The target is a YhcG PDDEXK nuclease domain-containing protein, or possibly one domain of it: MQSKKSIGQQAVAQLTQIPWGHNITIISKCRNPDEAFFYIQKTIQNNWSRSVLTHHIESNLFKREGKAITNFKATLPKPQSDLANETLKDPYNFDFLTLTEKHNEKELENALVNHVTKFLLELGAGFSYIGQQYKLEVSGDEFFIDLLFYHVQLHCYVVVELKSVKFKPEFAGKLNFYVSAVDGTLKSEQDNATIGILICKSKNDTVVEYSLKDVHKPIGVSEYIITKNLPDEFKSCLPSIEEIETELNGGEEWQQ

The starting binder is a nanobody of 113 residues: QVQLVESGGGLVQPGRSLRLSCAASGYDIKQRVMAWYRQAPGKQRELVASIGIVGRTDYADSVKGRFTISRDNGKNTVYLQMNSLKPEDTAVYYCNVKGTSYWGQGTQVTVSS

Backbone model:
Amino acid sequence: MQSKKSIGQQAVAQLTQIPWGHNITIISKCRNPDEAFFYIQKTIQNNWSRSVLTHHIESNLFKREGKAITNFKATLPKPQSDLANETLKDPYNFDFLTLTEKHNEKELENALVNHVTKFLLELGAGFSYIGQQYKLEVSGDEFFIDLLFYHVQLHCYVVVELKSVKFKPEFAGKLNFYVSAVDGTLKSEQDNATIGILICKSKNDTVVEYSLKDVHKPIGVSEYIITKNLPDEFKSCLPSIEEIETELNGGEEWQQ
Amino acid sequence: QVQLVESGGGLVQPGRSLRLSCAASGYDIKQRVMAWYRQAPGKQRELVASIGIVGRTDYADSVKGRFTISRDNGKNTVYLQMNSLKPEDTAVYYCNVKGTSYWGQGTQVTVSS
């Protein structure tokens, strides 16, 4: 109770630094002073429009930001470790997608790329999209990174790996390798260390913590949520992107 | 089909300059780190210069201050400006999409009096 009073006074002092329409949105939608203060600060820091602010409040950014389980304290120098932790969310909200509950990894990945603007909004400020299934070759072996980004404020590459299943410790090892490969092939001397983000359907937090203790590259682990899934019966009626591309390109089934 | 085609090599005297070009076709280089490597006879292929997606450049110590890598994404082309050439720069120069097996055929640069 005492901390809420102090935070409320701080929030009021900052209300003069943002447009009145934003203040009305914050007052009407936030339930406590800690939350209001968070959104005021974020609006100031990021120069959010009212619509962006409303989106973040409605997706409950306050309870999600900086909540990923990471090894950044051990793998990144300050202040980079703090900034990187603040960049990650747990869970990531993918309600902008149209997927069934039983979607696979490829469907998730393709859906995110097909809605890349909304995906970038959910990732946060500073992410620049580089590519999907980004090919790297290491001594003749081919590897494909699910999603590759550059973060302009962290000044580093960001490797994002998606798993449509529960977190398993071996996923951290694979992502650690991809982060190493990006550092060894793509990273300039002017870039900061590459960061990996593993986004799983679900996780046991203790298993994640143990899995990251001996991982040397910077990795964070988060879940994603989709609360408005497409019913499974519609999945068989919807062509995949591959099927659409085959039809448009005159694949074997079309003969033209 | 991905093709990288180098040009601009030749025989030059020490202290002179050359500009190498690497034109890519069948592949958009905009979102890739591009690099120049060189291989002298009997030696391993070595990185000379690279240029990143956001424009950051890296150079081997032996060429810093003399060579400049650049790119023109509109022409899908990478360049290596080589100034103050030395006999030690004699090699076949290769263009590469870094982190892949996409290589050009190479262009010979010979620096001799």

The site has a largely hydrophobic patch, made of the target's Ile130, Tyr134, Leu148, Tyr150, Tyr157 and Leu186. It also takes in Glu137 on a strand, Thr185 on a helix, and a polar loop from Lys187 to Asn192. Numbering runs sequentially along each chain, without an antibody scheme. Every structure and binding effect here is inferred by computation, and none has been observed.

## Round 1: V33A

Does V33A raise predicted binding? It doesn't; binding is about flat. In CDR1, Val33 rests against the target's Leu186. The smaller alanine keeps that contact and adds a backbone hydrogen bond to Thr185. The pose shifts, however, and the binder's Gln31 and Arg32 lose contacts with the target's Tyr134. Gains and losses may cancel, and we keep the starting design.

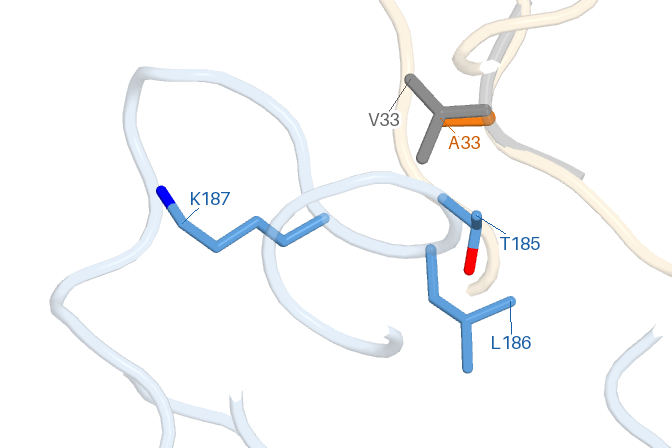
V33A by the target's Thr185 and Leu186, with the old binder laid onto the new pose; close-ups show old side chains gray, new ones orange and target residues blue. In every panel, a dashed line is a polar contact in that particular model; only those that persist from model to model count as bonds in the text.

## Round 2: D58Y

Is D58Y an upgrade for binding? No, it is predicted to be a large downgrade. Asp58 in CDR2 sits near the like charge of the target's Glu189, but hydrogen-bonds to that residue's backbone and to Ser188. With tyrosine, no reliable pose emerges. In this arrangement, those bonds may be worth more than relief from the repulsion.

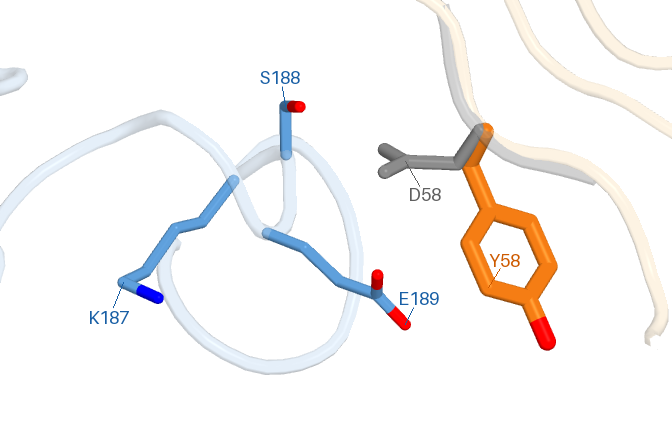
D58Y laid onto the earlier pose, beside the target's Ser188 and Glu189.

## Round 3: R32E

Is predicted binding gained or reduced with R32E? Reduced, and greatly. Arg32 in CDR1 lies against the target's Tyr134 and hydrogen-bonds to the backbone of Lys135. The variant cannot be placed with confidence. Glutamate is shorter, reverses the charge and lacks arginine's hydrogen-bond donors, any of which could matter.

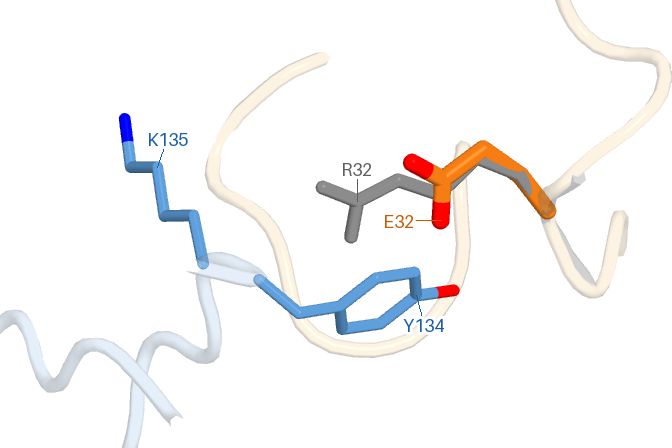
R32E laid onto the earlier pose, near the target's Tyr134 and Lys135.

## Round 4: G99Q+Y102S

Does the G99Q+Y102S variant lose affinity? Yes, predicted affinity is lost. In CDR3, Gly99 makes a backbone hydrogen bond with the target's Glu137, while Tyr102 only grazes Lys135. The variant's pose is uncertain. Glutamine may hinder the close backbone approach that glycine allows, but we cannot separate the two substitutions.

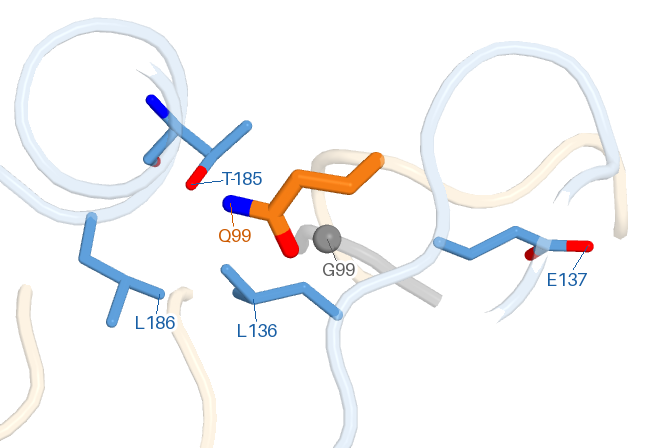
G99Q with the target's Leu136, Glu137, Thr185 and Leu186.

## Round 5: V33A+T57N

Would you say V33A+T57N raises binding? It does, by a large predicted margin. Ala33 again keeps valine's contact with the target's Leu186 and adds the backbone bond to Thr185. In CDR2, Thr57's backbone bond to the target's Gln190 goes, and Asn57 only brushes the loop. As the pose shifts, the binder's Tyr27 and Arg32 gain hydrogen bonds to Glu137, while Gln31 leaves the target's Ile130 to lean on Tyr134.

V33A alone is neutral, so Asn57 matters in this pairing, though its sparse contacts do not explain why. We carry both substitutions forward as the best design so far.

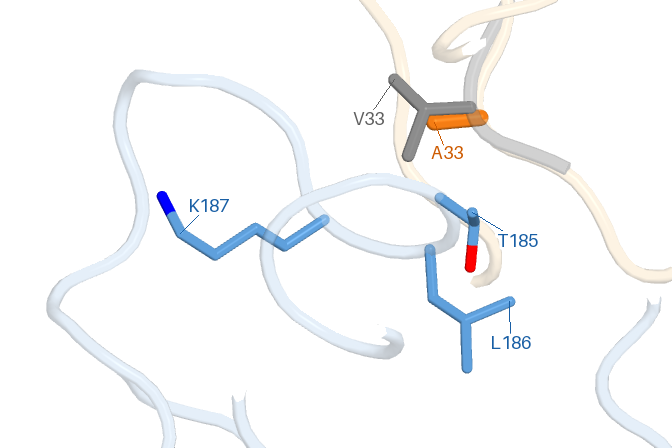
V33A by the target's Thr185 and Leu186, with the old binder laid onto the new pose.

## Round 6: Q31D

Is Q31D an upgrade over the best design so far? No, for predicted binding it is a sideways move. Gln31 in CDR1 leans on the target's Tyr134; aspartate does the same and adds a hydrogen bond to it. The cost of stripping water from a charged group may offset that bond. Gln31 stays.

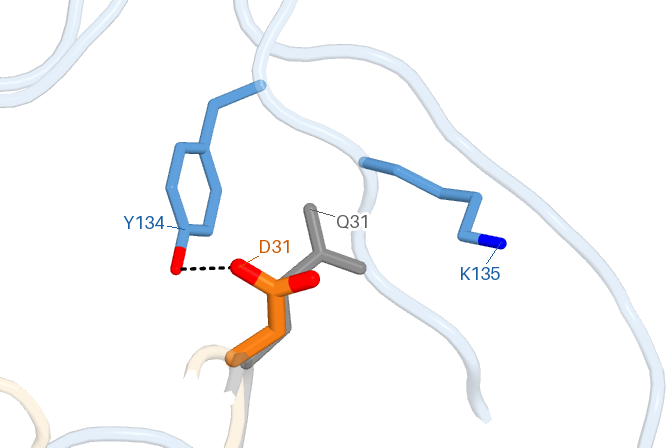
Q31D beside the target's Tyr134 and Lys135.

## Round 7: Q31H+A33V

Is binding gained or reduced with Q31H+A33V? It is predicted to be sharply reduced. His31 trades glutamine's packing against the target's Tyr134 for a backbone bond to it and contact with Ile130. Val33 still meets Leu186 but lacks alanine's bond to Thr185. The pose shifts, and the binder's Tyr27 and Arg32 let go of Glu137.

These contacts resemble those of the starting design, suggesting that valine undoes the newer pose, although histidine may share the blame.

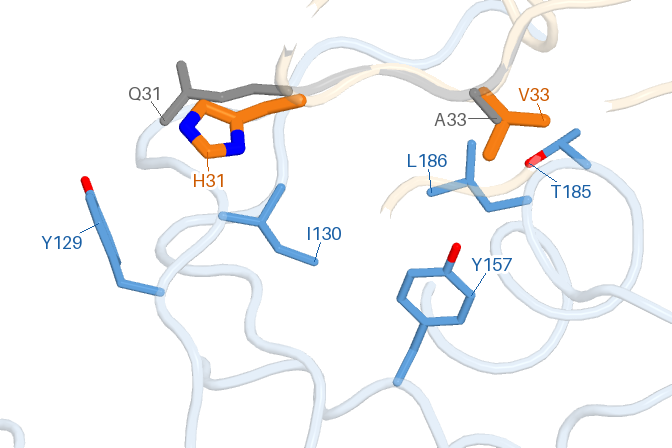
Q31H+A33V near the target's Ile130, Thr185 and Leu186, with the old binder laid onto the new pose.

## Round 8: I51K+G55P

Does the I51K+G55P variant lose affinity? Yes, the computed loss is large. Both CDR2 positions are marginal to the interface, with Ile51 skimming the target's Ser188, and Gly55 skimming Tyr150, Tyr157 and Asp191. No dependable pose is found. Such slight contacts explain little; proline's rigid backbone or lysine's charge may instead disturb the shape of CDR2.

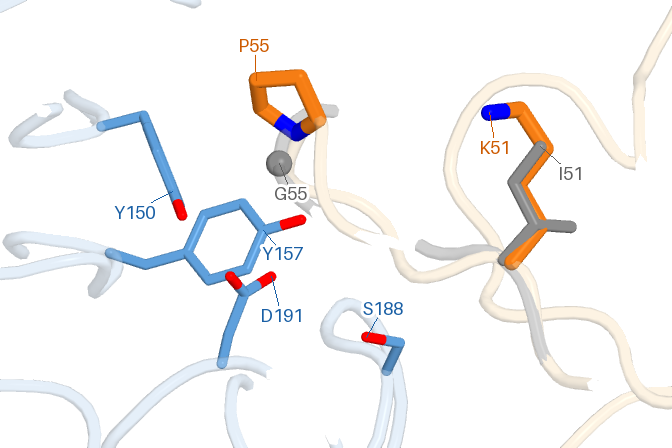
I51K+G55P laid onto the earlier pose, with the target's Tyr150, Tyr157, Ser188 and Asp191.

## Round 9: R32L+V54I

Does R32L+V54I raise predicted binding? It doesn't; it lowers it steeply. Arg32 now forms a salt bridge with the target's Glu137, bonds to its backbone and rests on Thr185. Val54 in CDR2 nestles against the target's Ile130, Tyr150 and Tyr157. The variant has no convincing placement. Leucine cannot make the salt bridge and isoleucine may crowd the patch, so either could be responsible.

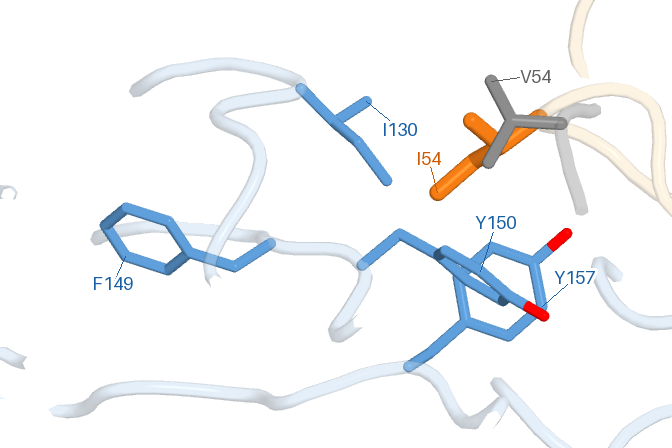
V54I laid onto the earlier pose, among the target's Ile130, Tyr150 and Tyr157.

## Round 10: V54K

Is V54K an upgrade for binding? No, it is a severe downgrade in the prediction. Val54 offers the hydrophobic patch a compact, nonpolar side chain, and its backbone bonds to the target's Tyr157. With lysine the pose becomes doubtful, plausibly because a long, charged side chain is costly to bury there.

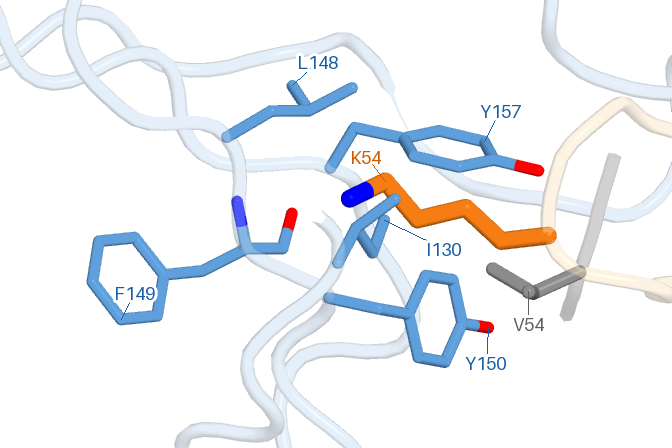
V54K laid onto the earlier pose, facing the target's Ile130, Leu148, Tyr150 and Tyr157.

## Round 11: I53L

Is predicted binding gained or reduced with I53L? Reduced, by a wide margin. Ile53 in CDR2 touches the target's Ile130, Tyr134, Tyr157 and Leu186, with a backbone bond to the last. Leucine keeps all this and adds a backbone bond to Tyr157.

The losses are elsewhere: the binder's Tyr27 loses its bond to Glu137, Gln31 its packing against Tyr134, and Arg56 its packing against Asp191. Moving the side chain's branch point may change how the surrounding loops sit.

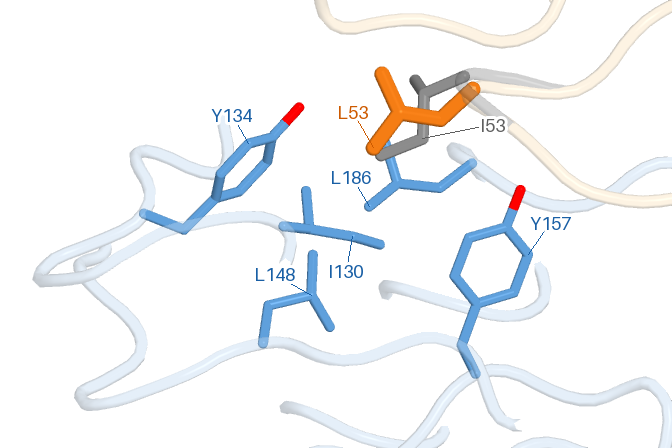
I53L among the target's Ile130, Tyr134, Tyr157 and Leu186.

## Round 12: I53L+K98G

Does the I53L+K98G variant lose affinity? Yes, a heavy loss is predicted. Ile53 sits in the hydrophobic patch, while Lys98 in CDR3 bonds to the backbones of the target's Asp183 and Lys187, touches Gly184 and forms a salt bridge with Glu189. Glycine has no side chain to do that work, and the pose is unresolved. Since I53L is damaging alone, the share due to K98G is unknown.

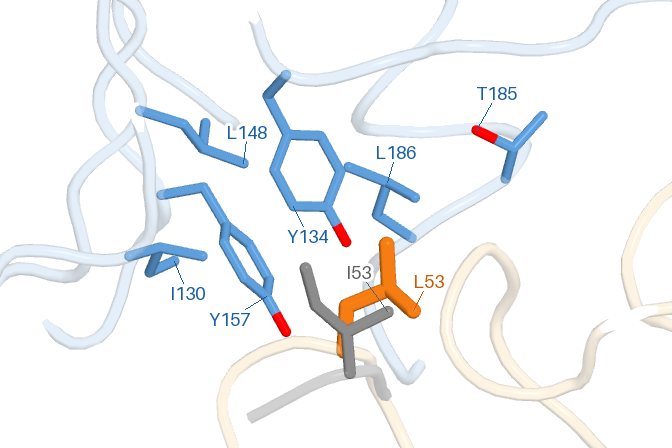
I53L laid onto the earlier pose, with the target's Ile130, Tyr134, Tyr157 and Leu186.

## Round 13: R56H

Would you say R56H raises binding? It doesn't; modelled binding falls a long way. Arg56 in CDR2 lies along the target's His155, Gln190 and Asp191. Histidine keeps much of this and hydrogen-bonds to Tyr150 and Asp191, but gives up the salt bridge and packing with Asp191 and the bond to Gln190's backbone. Arginine's charge and reach appear to outweigh the replacement bonds.

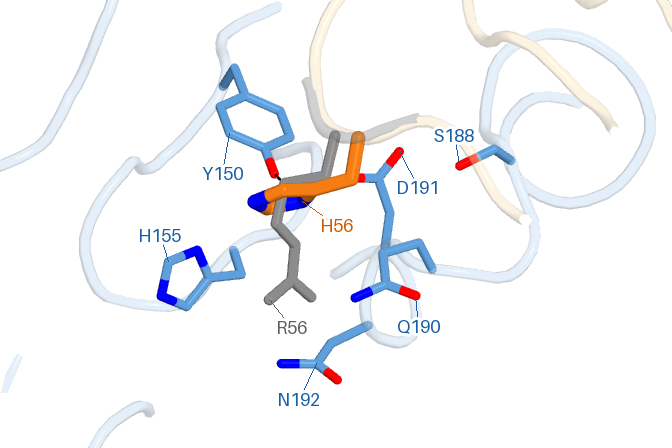
R56H with the target's Tyr150, His155, Gln190 and Asp191.

## Round 14: K98H

Is K98H an upgrade over the best design so far? No, it is a major downgrade in predicted binding. Lys98 reaches the target's Glu189 and the backbones of Asp183 and Lys187, whereas the histidine variant yields no trustworthy pose. Shorter and mostly neutral, histidine probably cannot serve those partners together.

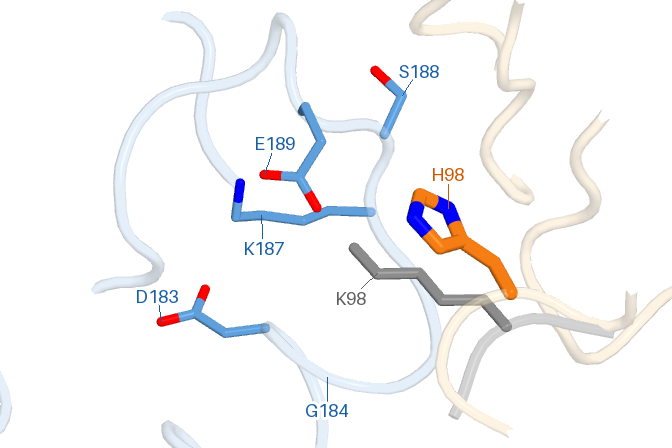
K98H laid onto the earlier pose, near the target's Asp183, Lys187 and Glu189.

## Round 15: D58Y

Is binding gained or reduced with D58Y, now on top of V33A+T57N? Gained, the prediction says. Here Asp58 rests against the target's Glu189 and Gln190 without the hydrogen bonds it has in the starting design. Tyrosine keeps both contacts, while the binder's framework Leu47 gains contact with Glu189 and its Ser50 bonds to that residue's backbone.

Why the difference from round 2? With no hydrogen bonds left to sacrifice, replacing a negative charge beside Glu189 with a neutral ring may now pay off. Tyr58 joins the best design so far.

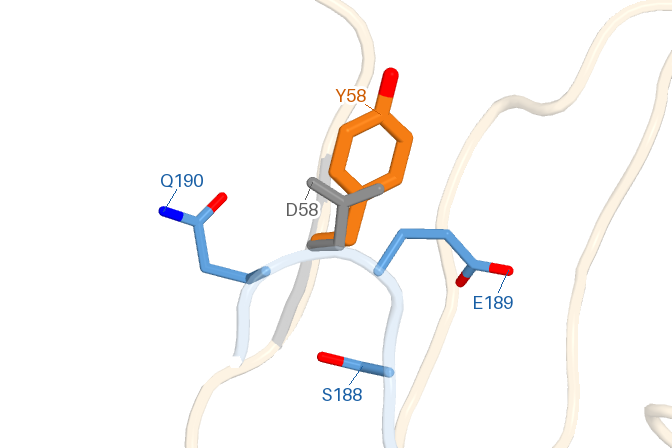
D58Y beside the target's Ser188, Glu189 and Gln190.

## Round 16: R32A

Does the R32A variant lose affinity? Yes, predicted affinity drops greatly. Arg32 holds the target's Glu137 by both side chain and backbone, and touches Thr185. Alanine cannot supply those bonds, and no clear pose results. Because simply trimming the side chain hurts, arginine itself seems to be contributing.

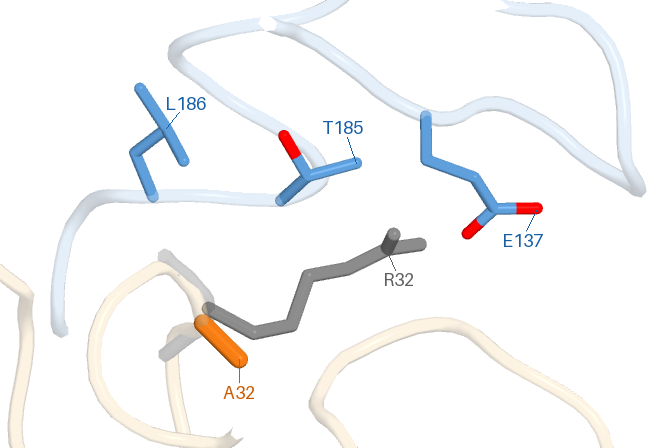
R32A laid onto the earlier pose, with the target's Glu137 and Thr185.

## Round 17: R32I+V54T

Does R32I+V54T raise predicted binding? It doesn't; it lowers it drastically. Isoleucine cannot reproduce Arg32's salt bridge to the target's Glu137. Threonine mimics Val54's shape but would bring a hydroxyl toward the target's Ile130, Tyr150 and Tyr157. The variant cannot be positioned reliably, and threonine's own effect remains unknown.

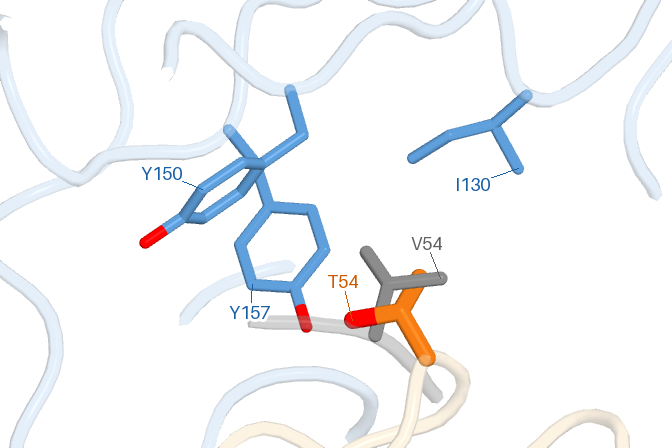
V54T laid onto the earlier pose, facing the target's Ile130, Tyr150 and Tyr157.

## What this target wants

The best design overall carries V33A+T57N+D58Y and is predicted, with a confident interface, to bind far better than the start: QVQLVESGGGLVQPGRSLRLSCAASGYDIKQRAMAWYRQAPGKQRELVASIGIVGRNYYADSVKGRFTISRDNGKNTVYLQMNSLKPEDTAVYYCNVKGTSYWGQGTQVTVSS

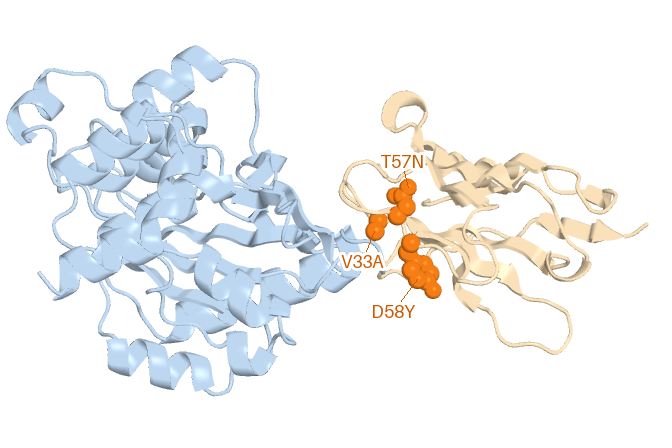
The whole final complex, with the target pale blue, the binder pale orange and side chains that differ from the start as orange spheres.

The predictions favor a hydrophobic center in which the binder's Ile53 and Val54 meet the target's Ile130 and nearby tyrosines. Around it they favor long, positive side chains paired with the target's acids: Arg32 with Glu137, Arg56 with Asp191, and Lys98 with Glu189. They also favor a small Ala33 against the helix together with Asn57, and, once that pair is in place, an aromatic Tyr58 against the polar loop. Binder position 31 accepts glutamine or aspartate.

The predictions argue against shortening or neutralizing those positive side chains, putting lysine at position 54, or even swapping Ile53 for leucine. Replacing Gly55 or Gly99 also deserves caution, though that evidence comes only from paired substitutions. And they favor judging each substitution in its current setting, since the same tyrosine can harm one design and help another.